# Side-chain replacements in a minibinder against myoglobin

The target is myoglobin.

Target sequence: MVLSESEWQHLLKLWEKVEVDPSEHGKIVLLRLFHDNPKTLEHFEKFKHLKPDELKHSEDLKKHGNTVFTALGKILKKKGHHEAELKPLALSHATKHKIPIQFLQDFGSAFSHTMAEKHPAECGADTQAAIKKFMDMFCHDMAAGYKEHGFHG

Starting binder sequence: GYAAEIYRRPLMIIILEDDLSSARREERELERELRRETDPEERRELREELRAVRRFIRMLRREIRQNERIVRILERMEQ

Co-folded model of the target and the binder:
């Protein structure tokens, strides 16, 4: 699956708004992931016993959000040439964290929804379609990496 | 179930409050743009956008209040 140059430019323009505060964007996307898909929270020992107010104020959740969005930003800026960036992610997610592909698909949905709500001007129909194509490519490439490590997730 | 609702409703409130914060920033940006814009057609478009954002803000506030009401009911039933 291949994104056009126009699709990449829509994504990069949206990302300029995100990287003003990747910690806060990452936190909100994770909260929406947990709300929409409660089973995803169970993968996080640090977070799974926290009440919602404790999650809201969790510096560890903000730090994790920043880690996720910093990695995602590096991948996105490679415009599909992200083999070097995805390899360590696929390894860690397959062997250490045991994150199933459904989790990544649910993350993509939470990401897309959050962008549309927080950045409606930048997130028109063309940008939403580009987000979907990018997240589908990411999940597909992660699944391929999973198979290389024997993870059927 | 009651346990899932007691957890998910406050989490939804947190998400809605963040959406509201973002919408209020957009409102302020549109108000600034309208103050600077002199072309009548552009001013008309900015006013339409501002009205849409203000409707969205009102909707978010209603959703927050409704979720808060439900949480209070659930908390009383837990006692």

All structures and outcomes here are computed, so every statement about binding is a model's prediction and not a measurement.

## The target surface around Pro52 and His35

The first step changes three residues in the binder's first helix: tyrosine 7 to arginine, aspartate 18 to serine and serine 22 to valine. Tyr7 rests against the target's Leu41, Lys51 and Pro52 and hydrogen-bonds to the Leu50 backbone. Asp18 touches myoglobin's Ile28 near Glu24 and forms a salt bridge with Lys118, to which Ser22 hydrogen-bonds. Predicted affinity falls sharply, and the starting design remains the baseline. No reliable pose emerges, perhaps because an aromatic anchor and the polar links to Lys118 go together.

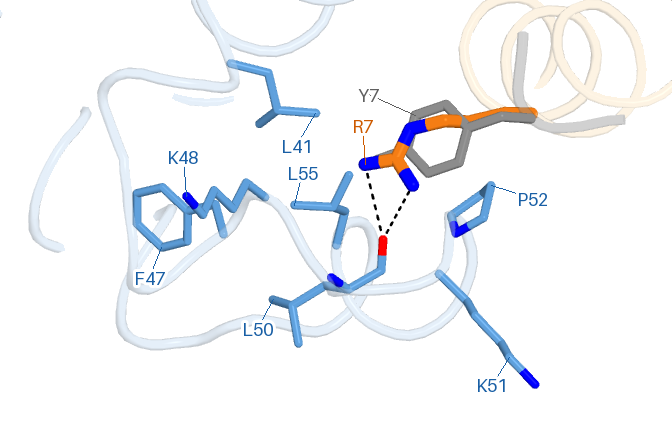
Tyrosine 7 to arginine near the target's Leu41, Leu50, Lys51 and Pro52, with the old side chain gray, the new one orange and target residues blue. Only one of the repeated predictions is pictured each time, with dashes for its possible hydrogen bonds; the discussion ignores those that don't recur across predictions.

The next step takes binder tyrosine 7 to aspartate, arginine 25 to tyrosine and, in the second helix, phenylalanine 56 to threonine. Arg25 lies near the like charge of the target's Lys118, and Phe56 only grazes its Glu117. The variant ranks lower and is set aside. Its placement is uncertain, but a small carboxylate is probably a poor substitute for a ring on a largely nonpolar patch.

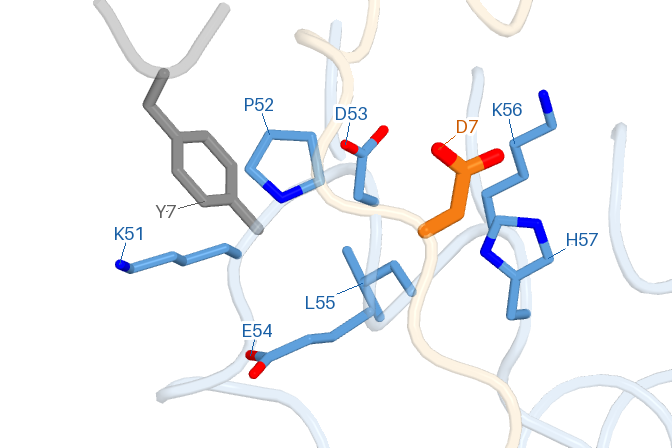
Tyrosine 7 to aspartate, overlaid on the baseline pose near the target's Lys51, Pro52 and Asp53.

Binder tyrosine 7 to tryptophan is then combined with isoleucine 15 to leucine and methionine 77 to leucine. Ile15 sits against the target's Leu31, Arg32 and His35, while second-helix Met77 has no lasting contact. The set is predicted to be harmless but brings no gain, so the baseline stands. Trp7 keeps the backbone hydrogen bond and trades myoglobin's Lys51 for Phe34, Leu15 keeps the same partners, and Ser22 loses its hydrogen bond. Both interface replacements preserve side-chain character, which may explain the tolerance.

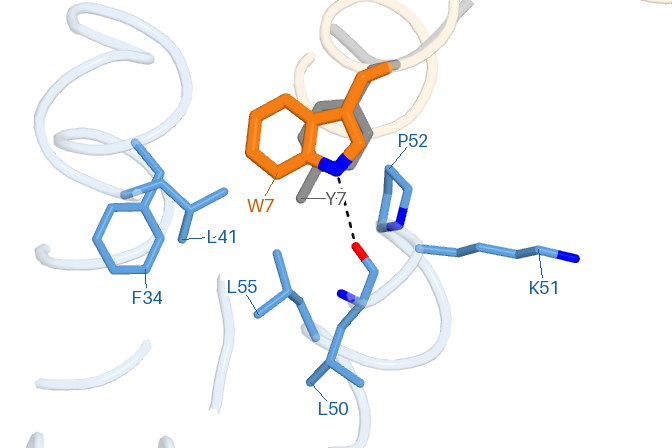
Tyrosine 7 to tryptophan beside the target's Phe34, Leu41, Leu50 and Pro52.

Three first-helix replacements follow: arginine 8 to histidine, isoleucine 15 to tyrosine and glutamate 17 to aspartate. Arg8 touches the target's His35 and hydrogen-bonds to its backbone, Ile15 lies alongside, and Glu17 pairs with the target's Lys56. The combination is predicted to destabilize the complex severely and is dropped. Without a dependable pose, the cause is conjecture: tyrosine may crowd position 15, and the shorter residues may fall short of their partners.

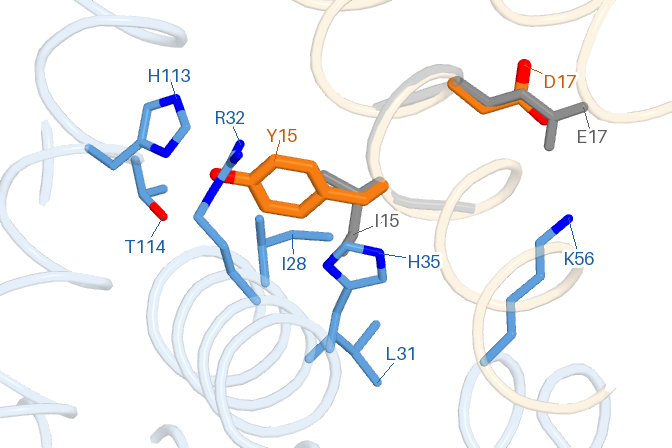
Isoleucine 15 to tyrosine and glutamate 17 to aspartate, overlaid on the baseline pose near the target's Leu31, Arg32, His35 and Lys56.

## The target's Glu117–Lys118 edge and neighboring contacts

This step changes binder aspartate 19 to alanine and arginine 36 to alanine, both in the first helix. Asp19 forms a salt bridge with the target's Arg32 but also lies close to its negatively charged Glu117. Arg36 makes no persistent contact. Predicted affinity rises, and the variant becomes the baseline. Ala19 nestles against Glu117, the Ser22 hydrogen bond moves to the backbone of the target's Lys118, and binder Phe56 reaches its Pro120. Relief of charge repulsion plausibly outweighs the lost salt bridge, although a contribution from Ala36 cannot be excluded.

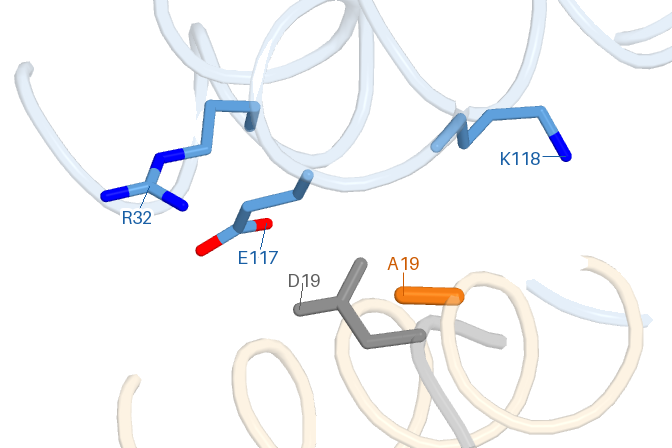
Aspartate 19 to alanine among the target's Arg32, Glu117 and Lys118.

Next, binder aspartate 18 to glutamate accompanies alanine 19 to glutamate. Asp18 pairs with the target's Lys118 close to Glu24, and Ala19 touches its Glu117. The pair is predicted to be very harmful and is not kept. The model cannot place the binder with confidence. Longer acidic side chains may bring negative charge too near both target glutamates.

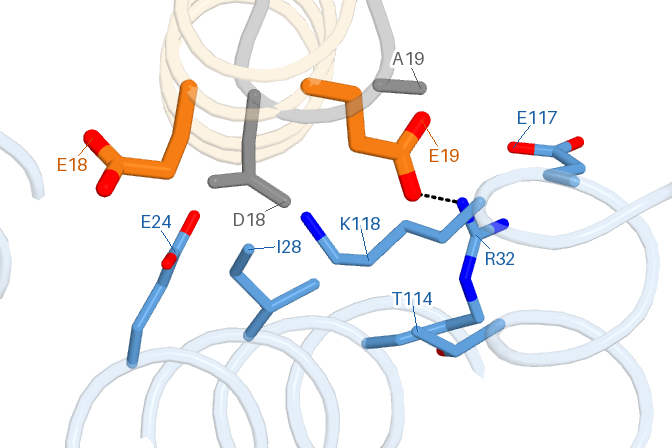
Aspartate 18 to glutamate and alanine 19 to glutamate near the target's Glu24, Arg32, Glu117 and Lys118.

Another step takes binder tyrosine 7 to alanine, isoleucine 15 to phenylalanine and serine 22 to aspartate. These residues meet, respectively, the target's Leu41–Pro52 patch, its Leu31–His35 surface and its Lys118 backbone. A large decrease in predicted affinity leaves the baseline unchanged. No trustworthy pose is found; the missing ring at 7, added bulk at 15 and new charge at 22 could each contribute.

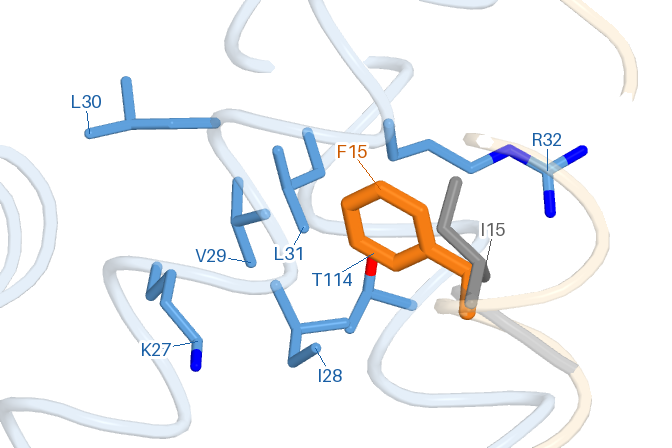
Isoleucine 15 to phenylalanine, overlaid on the baseline pose near the target's Ile28, Leu31 and Arg32.

Binder tyrosine 7 to tryptophan returns, now with leucine 46 to isoleucine and arginine 61 to lysine. Tyr7 occupies its usual patch, while the other two lie in the second helix without steady target contacts. This design ranks lower and is discarded. Trp7 again meets myoglobin's Phe34, Leu41 and Pro52 and bonds to the Leu50 backbone, so the contacts do not explain the decline.

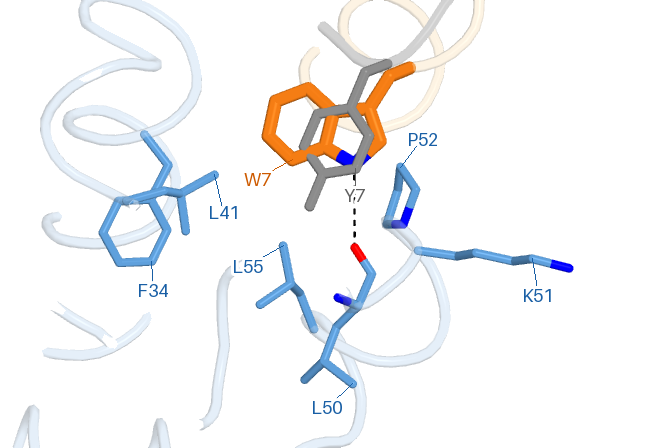
Tyrosine 7 to tryptophan with the target's Phe34, Leu41, Lys51 and Pro52.

The following replacements are binder arginine 8 to leucine, isoleucine 14 to threonine and alanine 19 to tyrosine. Arg8 engages the target's His35, Ile14 leans on its Pro52 and Lys56, and Ala19 adjoins Glu117. Predicted affinity falls steeply, and the baseline is retained. The pose is unresolved, though leucine lacks arginine's hydrogen-bonding group, threonine offers less nonpolar surface, and tyrosine may not fit where alanine does.

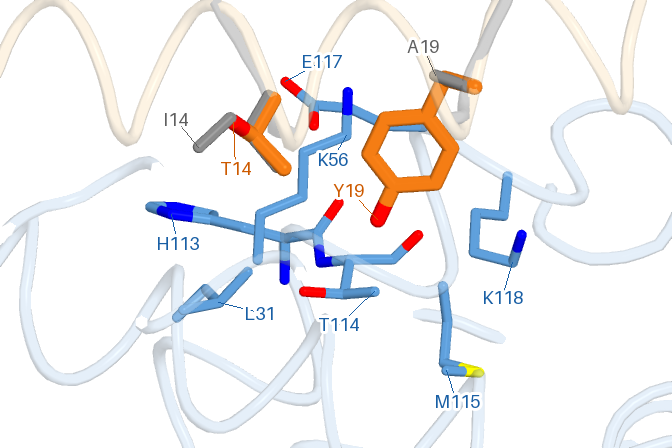
Alanine 19 to tyrosine and isoleucine 14 to threonine, overlaid on the baseline pose near the target's Lys56, Glu117 and Lys118.

## The target's Pro120 loop and the His35–Pro52 region

Within the binder's first helix, methionine 12 to phenylalanine joins isoleucine 15 to leucine and glutamate 26 to tyrosine. Met12 touches the target's His35, Ile15 its Leu31, Arg32 and His35, and Glu26 has no stable partner. Together they are predicted to stabilize the complex greatly, and all three enter the baseline. Phe12 and Leu15 keep their predecessors' partners, while Tyr26 lies against myoglobin's Pro120 and Ala121. Binder Arg25 now hydrogen-bonds to the Lys118 backbone in place of Ser22, and Phe56 leaves Glu117. The new ring contact with the loop is a plausible source of the gain, but no replacement is tested alone.

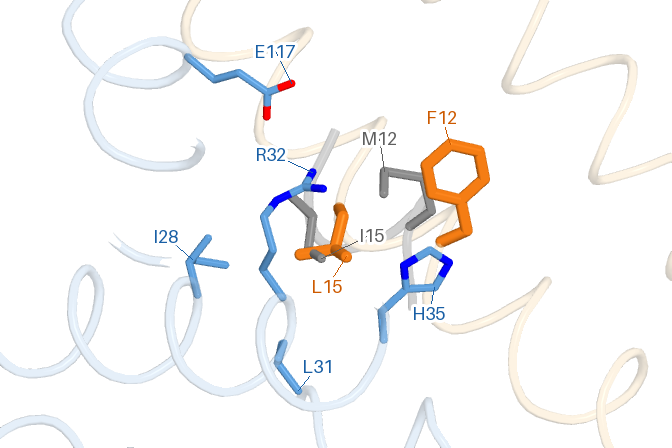
Isoleucine 15 to leucine and methionine 12 to phenylalanine beside the target's Leu31, Arg32 and His35.

Binder arginine 8 to proline, proline 10 to methionine and tyrosine 26 to leucine come next. The outgoing residues contact the target's His35, Pro52 and Pro120–Ala121 loop, respectively. The variant ranks far lower and is abandoned. It has no convincing pose, possibly because proline disturbs the helix and cannot donate a hydrogen bond, while leucine covers less of the loop.

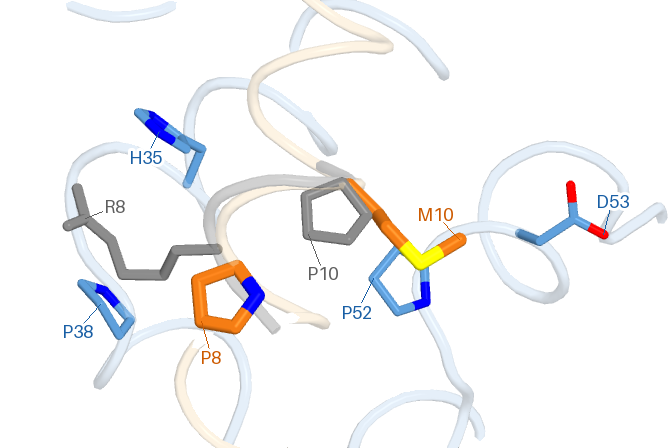
Arginine 8 to proline and proline 10 to methionine, overlaid on the baseline pose near the target's His35, Pro38 and Pro52.

A further step combines binder tyrosine 7 to tryptophan, proline 10 to glutamate and isoleucine 70 to methionine. Tyr7 and Pro10 both touch the target's Pro52, whereas second-helix Ile70 makes no regular contact. The replacements are predicted to be helpful and are carried forward. Trp7 holds myoglobin's Leu41, Pro52 and Leu50 backbone, Glu10 still meets Pro52, and Met70 stays off the interface. Removing proline may steady the helix. Given its mixed history, tryptophan cannot be credited alone.

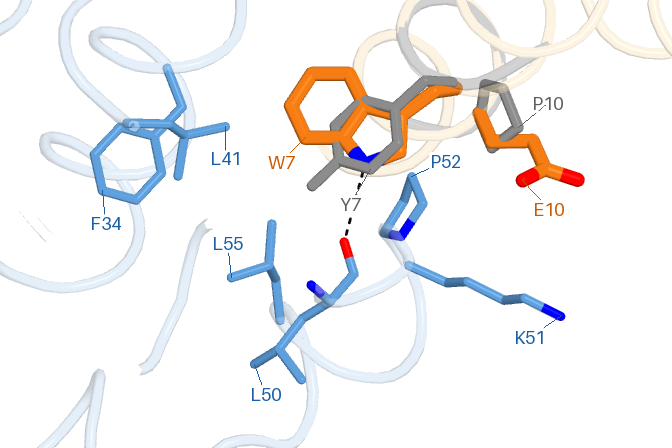
Tyrosine 7 to tryptophan and proline 10 to glutamate near the target's Leu41, Leu50 and Pro52.

## The target surface from Leu31 to Lys56

Binder leucine 11 to histidine is paired with tyrosine 26 to phenylalanine. First-helix Leu11 sits among the target's Leu31, Phe34, His35 and Pro52, and Tyr26 covers its Pro120 and Ala121. Predicted affinity decreases, so neither is adopted. His11 gains a hydrogen bond to the Leu31 backbone but loses Phe34, while Phe26 keeps the loop contacts. A polar ring probably suits this hydrophobic site less well, although the missing hydroxyl at 26 may also matter.

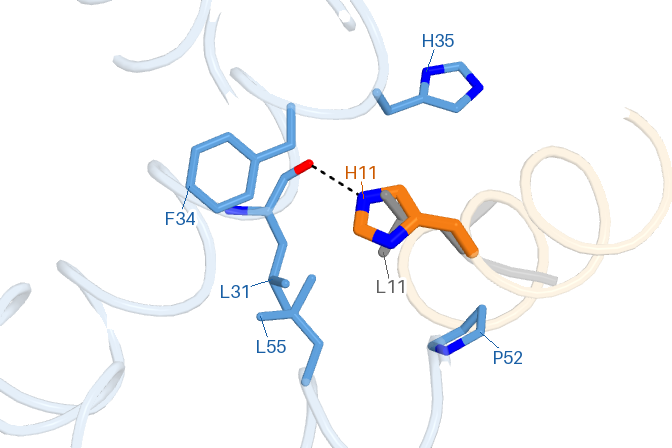
Leucine 11 to histidine among the target's Leu31, Phe34, His35 and Pro52.

The next step takes binder phenylalanine 12 to serine, isoleucine 14 to valine and arginine 25 to aspartate. These contact the target's His35, its Pro52 and Lys56, and its Lys118 backbone, respectively. The set is predicted to destabilize the complex and is left behind. Ser12 only brushes His35, Val14 loses Pro52, and Asp25 has no consistent partner, suggesting that the shorter side chains lack reach.

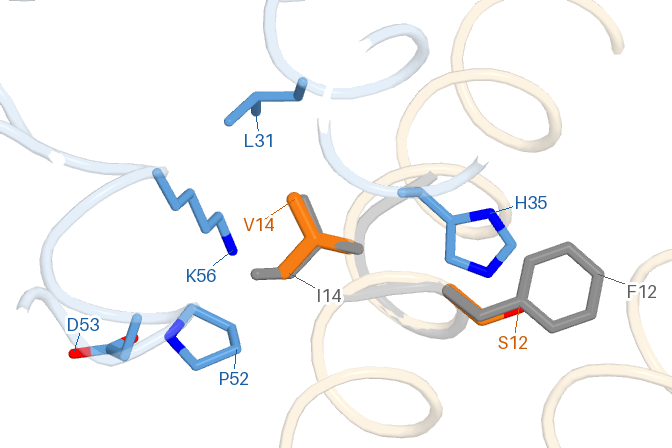
Isoleucine 14 to valine and phenylalanine 12 to serine near the target's His35, Pro52 and Lys56.

Binder phenylalanine 12 to leucine is then tried with isoleucine 14 to leucine and serine 22 to aspartate. Phe12 and Ile14 have the partners just described, and Ser22 rests against the target's Lys118. Predicted affinity falls markedly, and the baseline holds. Both leucines keep the existing contacts, and Asp22 even adds a salt bridge with Lys118. The contacts therefore do not account for the loss; altered shape or charge crowding with binder Asp18 might.

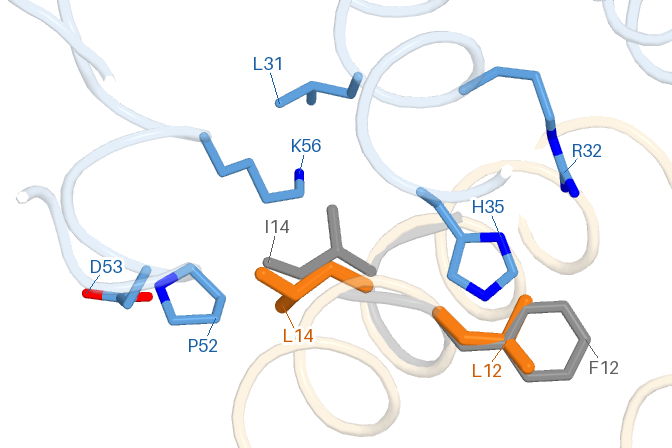
Isoleucine 14 to leucine and phenylalanine 12 to leucine near the target's His35, Pro52 and Lys56.

Binder leucine 11 to arginine comes with leucine 15 to phenylalanine. Both leucines touch the target's Leu31 and His35, with Leu11 also reaching Phe34 and Pro52, and Leu15 reaching Arg32. The pair is predicted to be strongly harmful and is rejected. No credible pose remains, likely because charge enters a nonpolar site, a ring crowds position 15, or both.

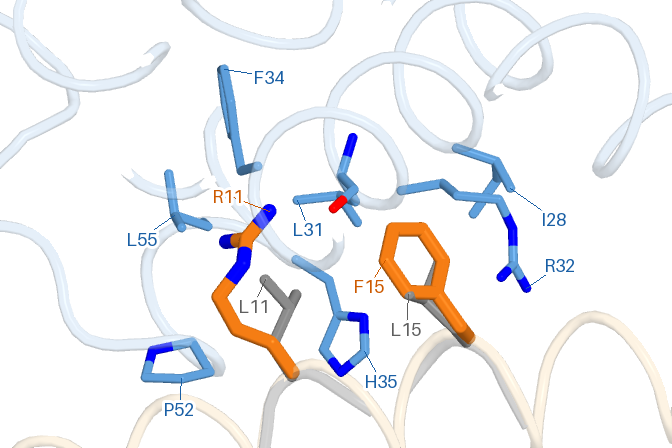
Leucine 15 to phenylalanine and leucine 11 to arginine, overlaid on the baseline pose near the target's Leu31, Phe34 and His35.

## The interface as a whole

The best design carries Trp7, Glu10, Phe12, Leu15, Ala19, Tyr26, Ala36 and Met70. It ranks far higher than the starting binder, and its interface is predicted with confidence.

Final binder sequence: GYAAEIWRRELFIILLEDALSSARRYERELERELRAETDPEERRELREELRAVRRFIRMLRREIRQNERMVRILERMEQ

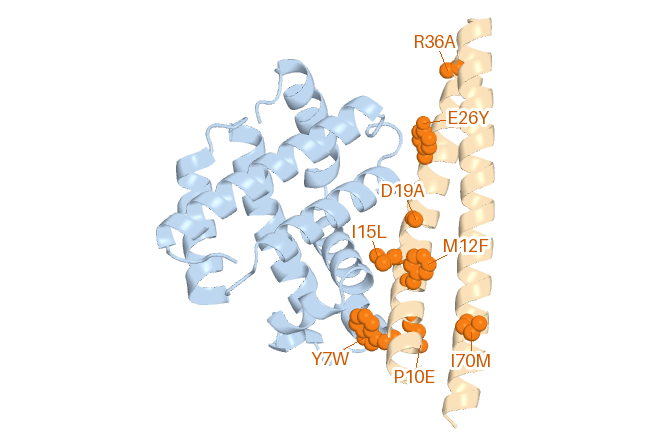
The whole final complex, with myoglobin pale blue, the binder pale orange and side chains that differ from the start as orange spheres.

The predictions favor an interface carried by the binder's first helix, with aromatic residues at both ends: tyrosine or tryptophan at 7 for the target's Leu41, Leu50 and Pro52, and tyrosine at 26 for its Pro120 and Ala121. Between them, they favor nonpolar side chains: Leu11 and Leu15 against myoglobin's Leu31 and His35, Phe12 on His35, and Ile14 against Pro52 and Lys56. Binder Arg8 and Arg25 supply hydrogen bonds to the target backbone, Glu10 rests on Pro52, and Asp18 pairs with Lys118. Small, uncharged residues suit binder positions 19 and 22, beside the target's Glu117 and Lys118.

Because replacements come in groups, the cautions are inferences. The predictions disfavor losing the ring at binder position 7, polar or charged residues at 11, aromatic bulk at 15 or 19, acids at 19 or 22, and shorter side chains at 8, 12, 14 or 25. An added salt bridge or hydrogen bond does not guarantee higher predicted affinity on this surface.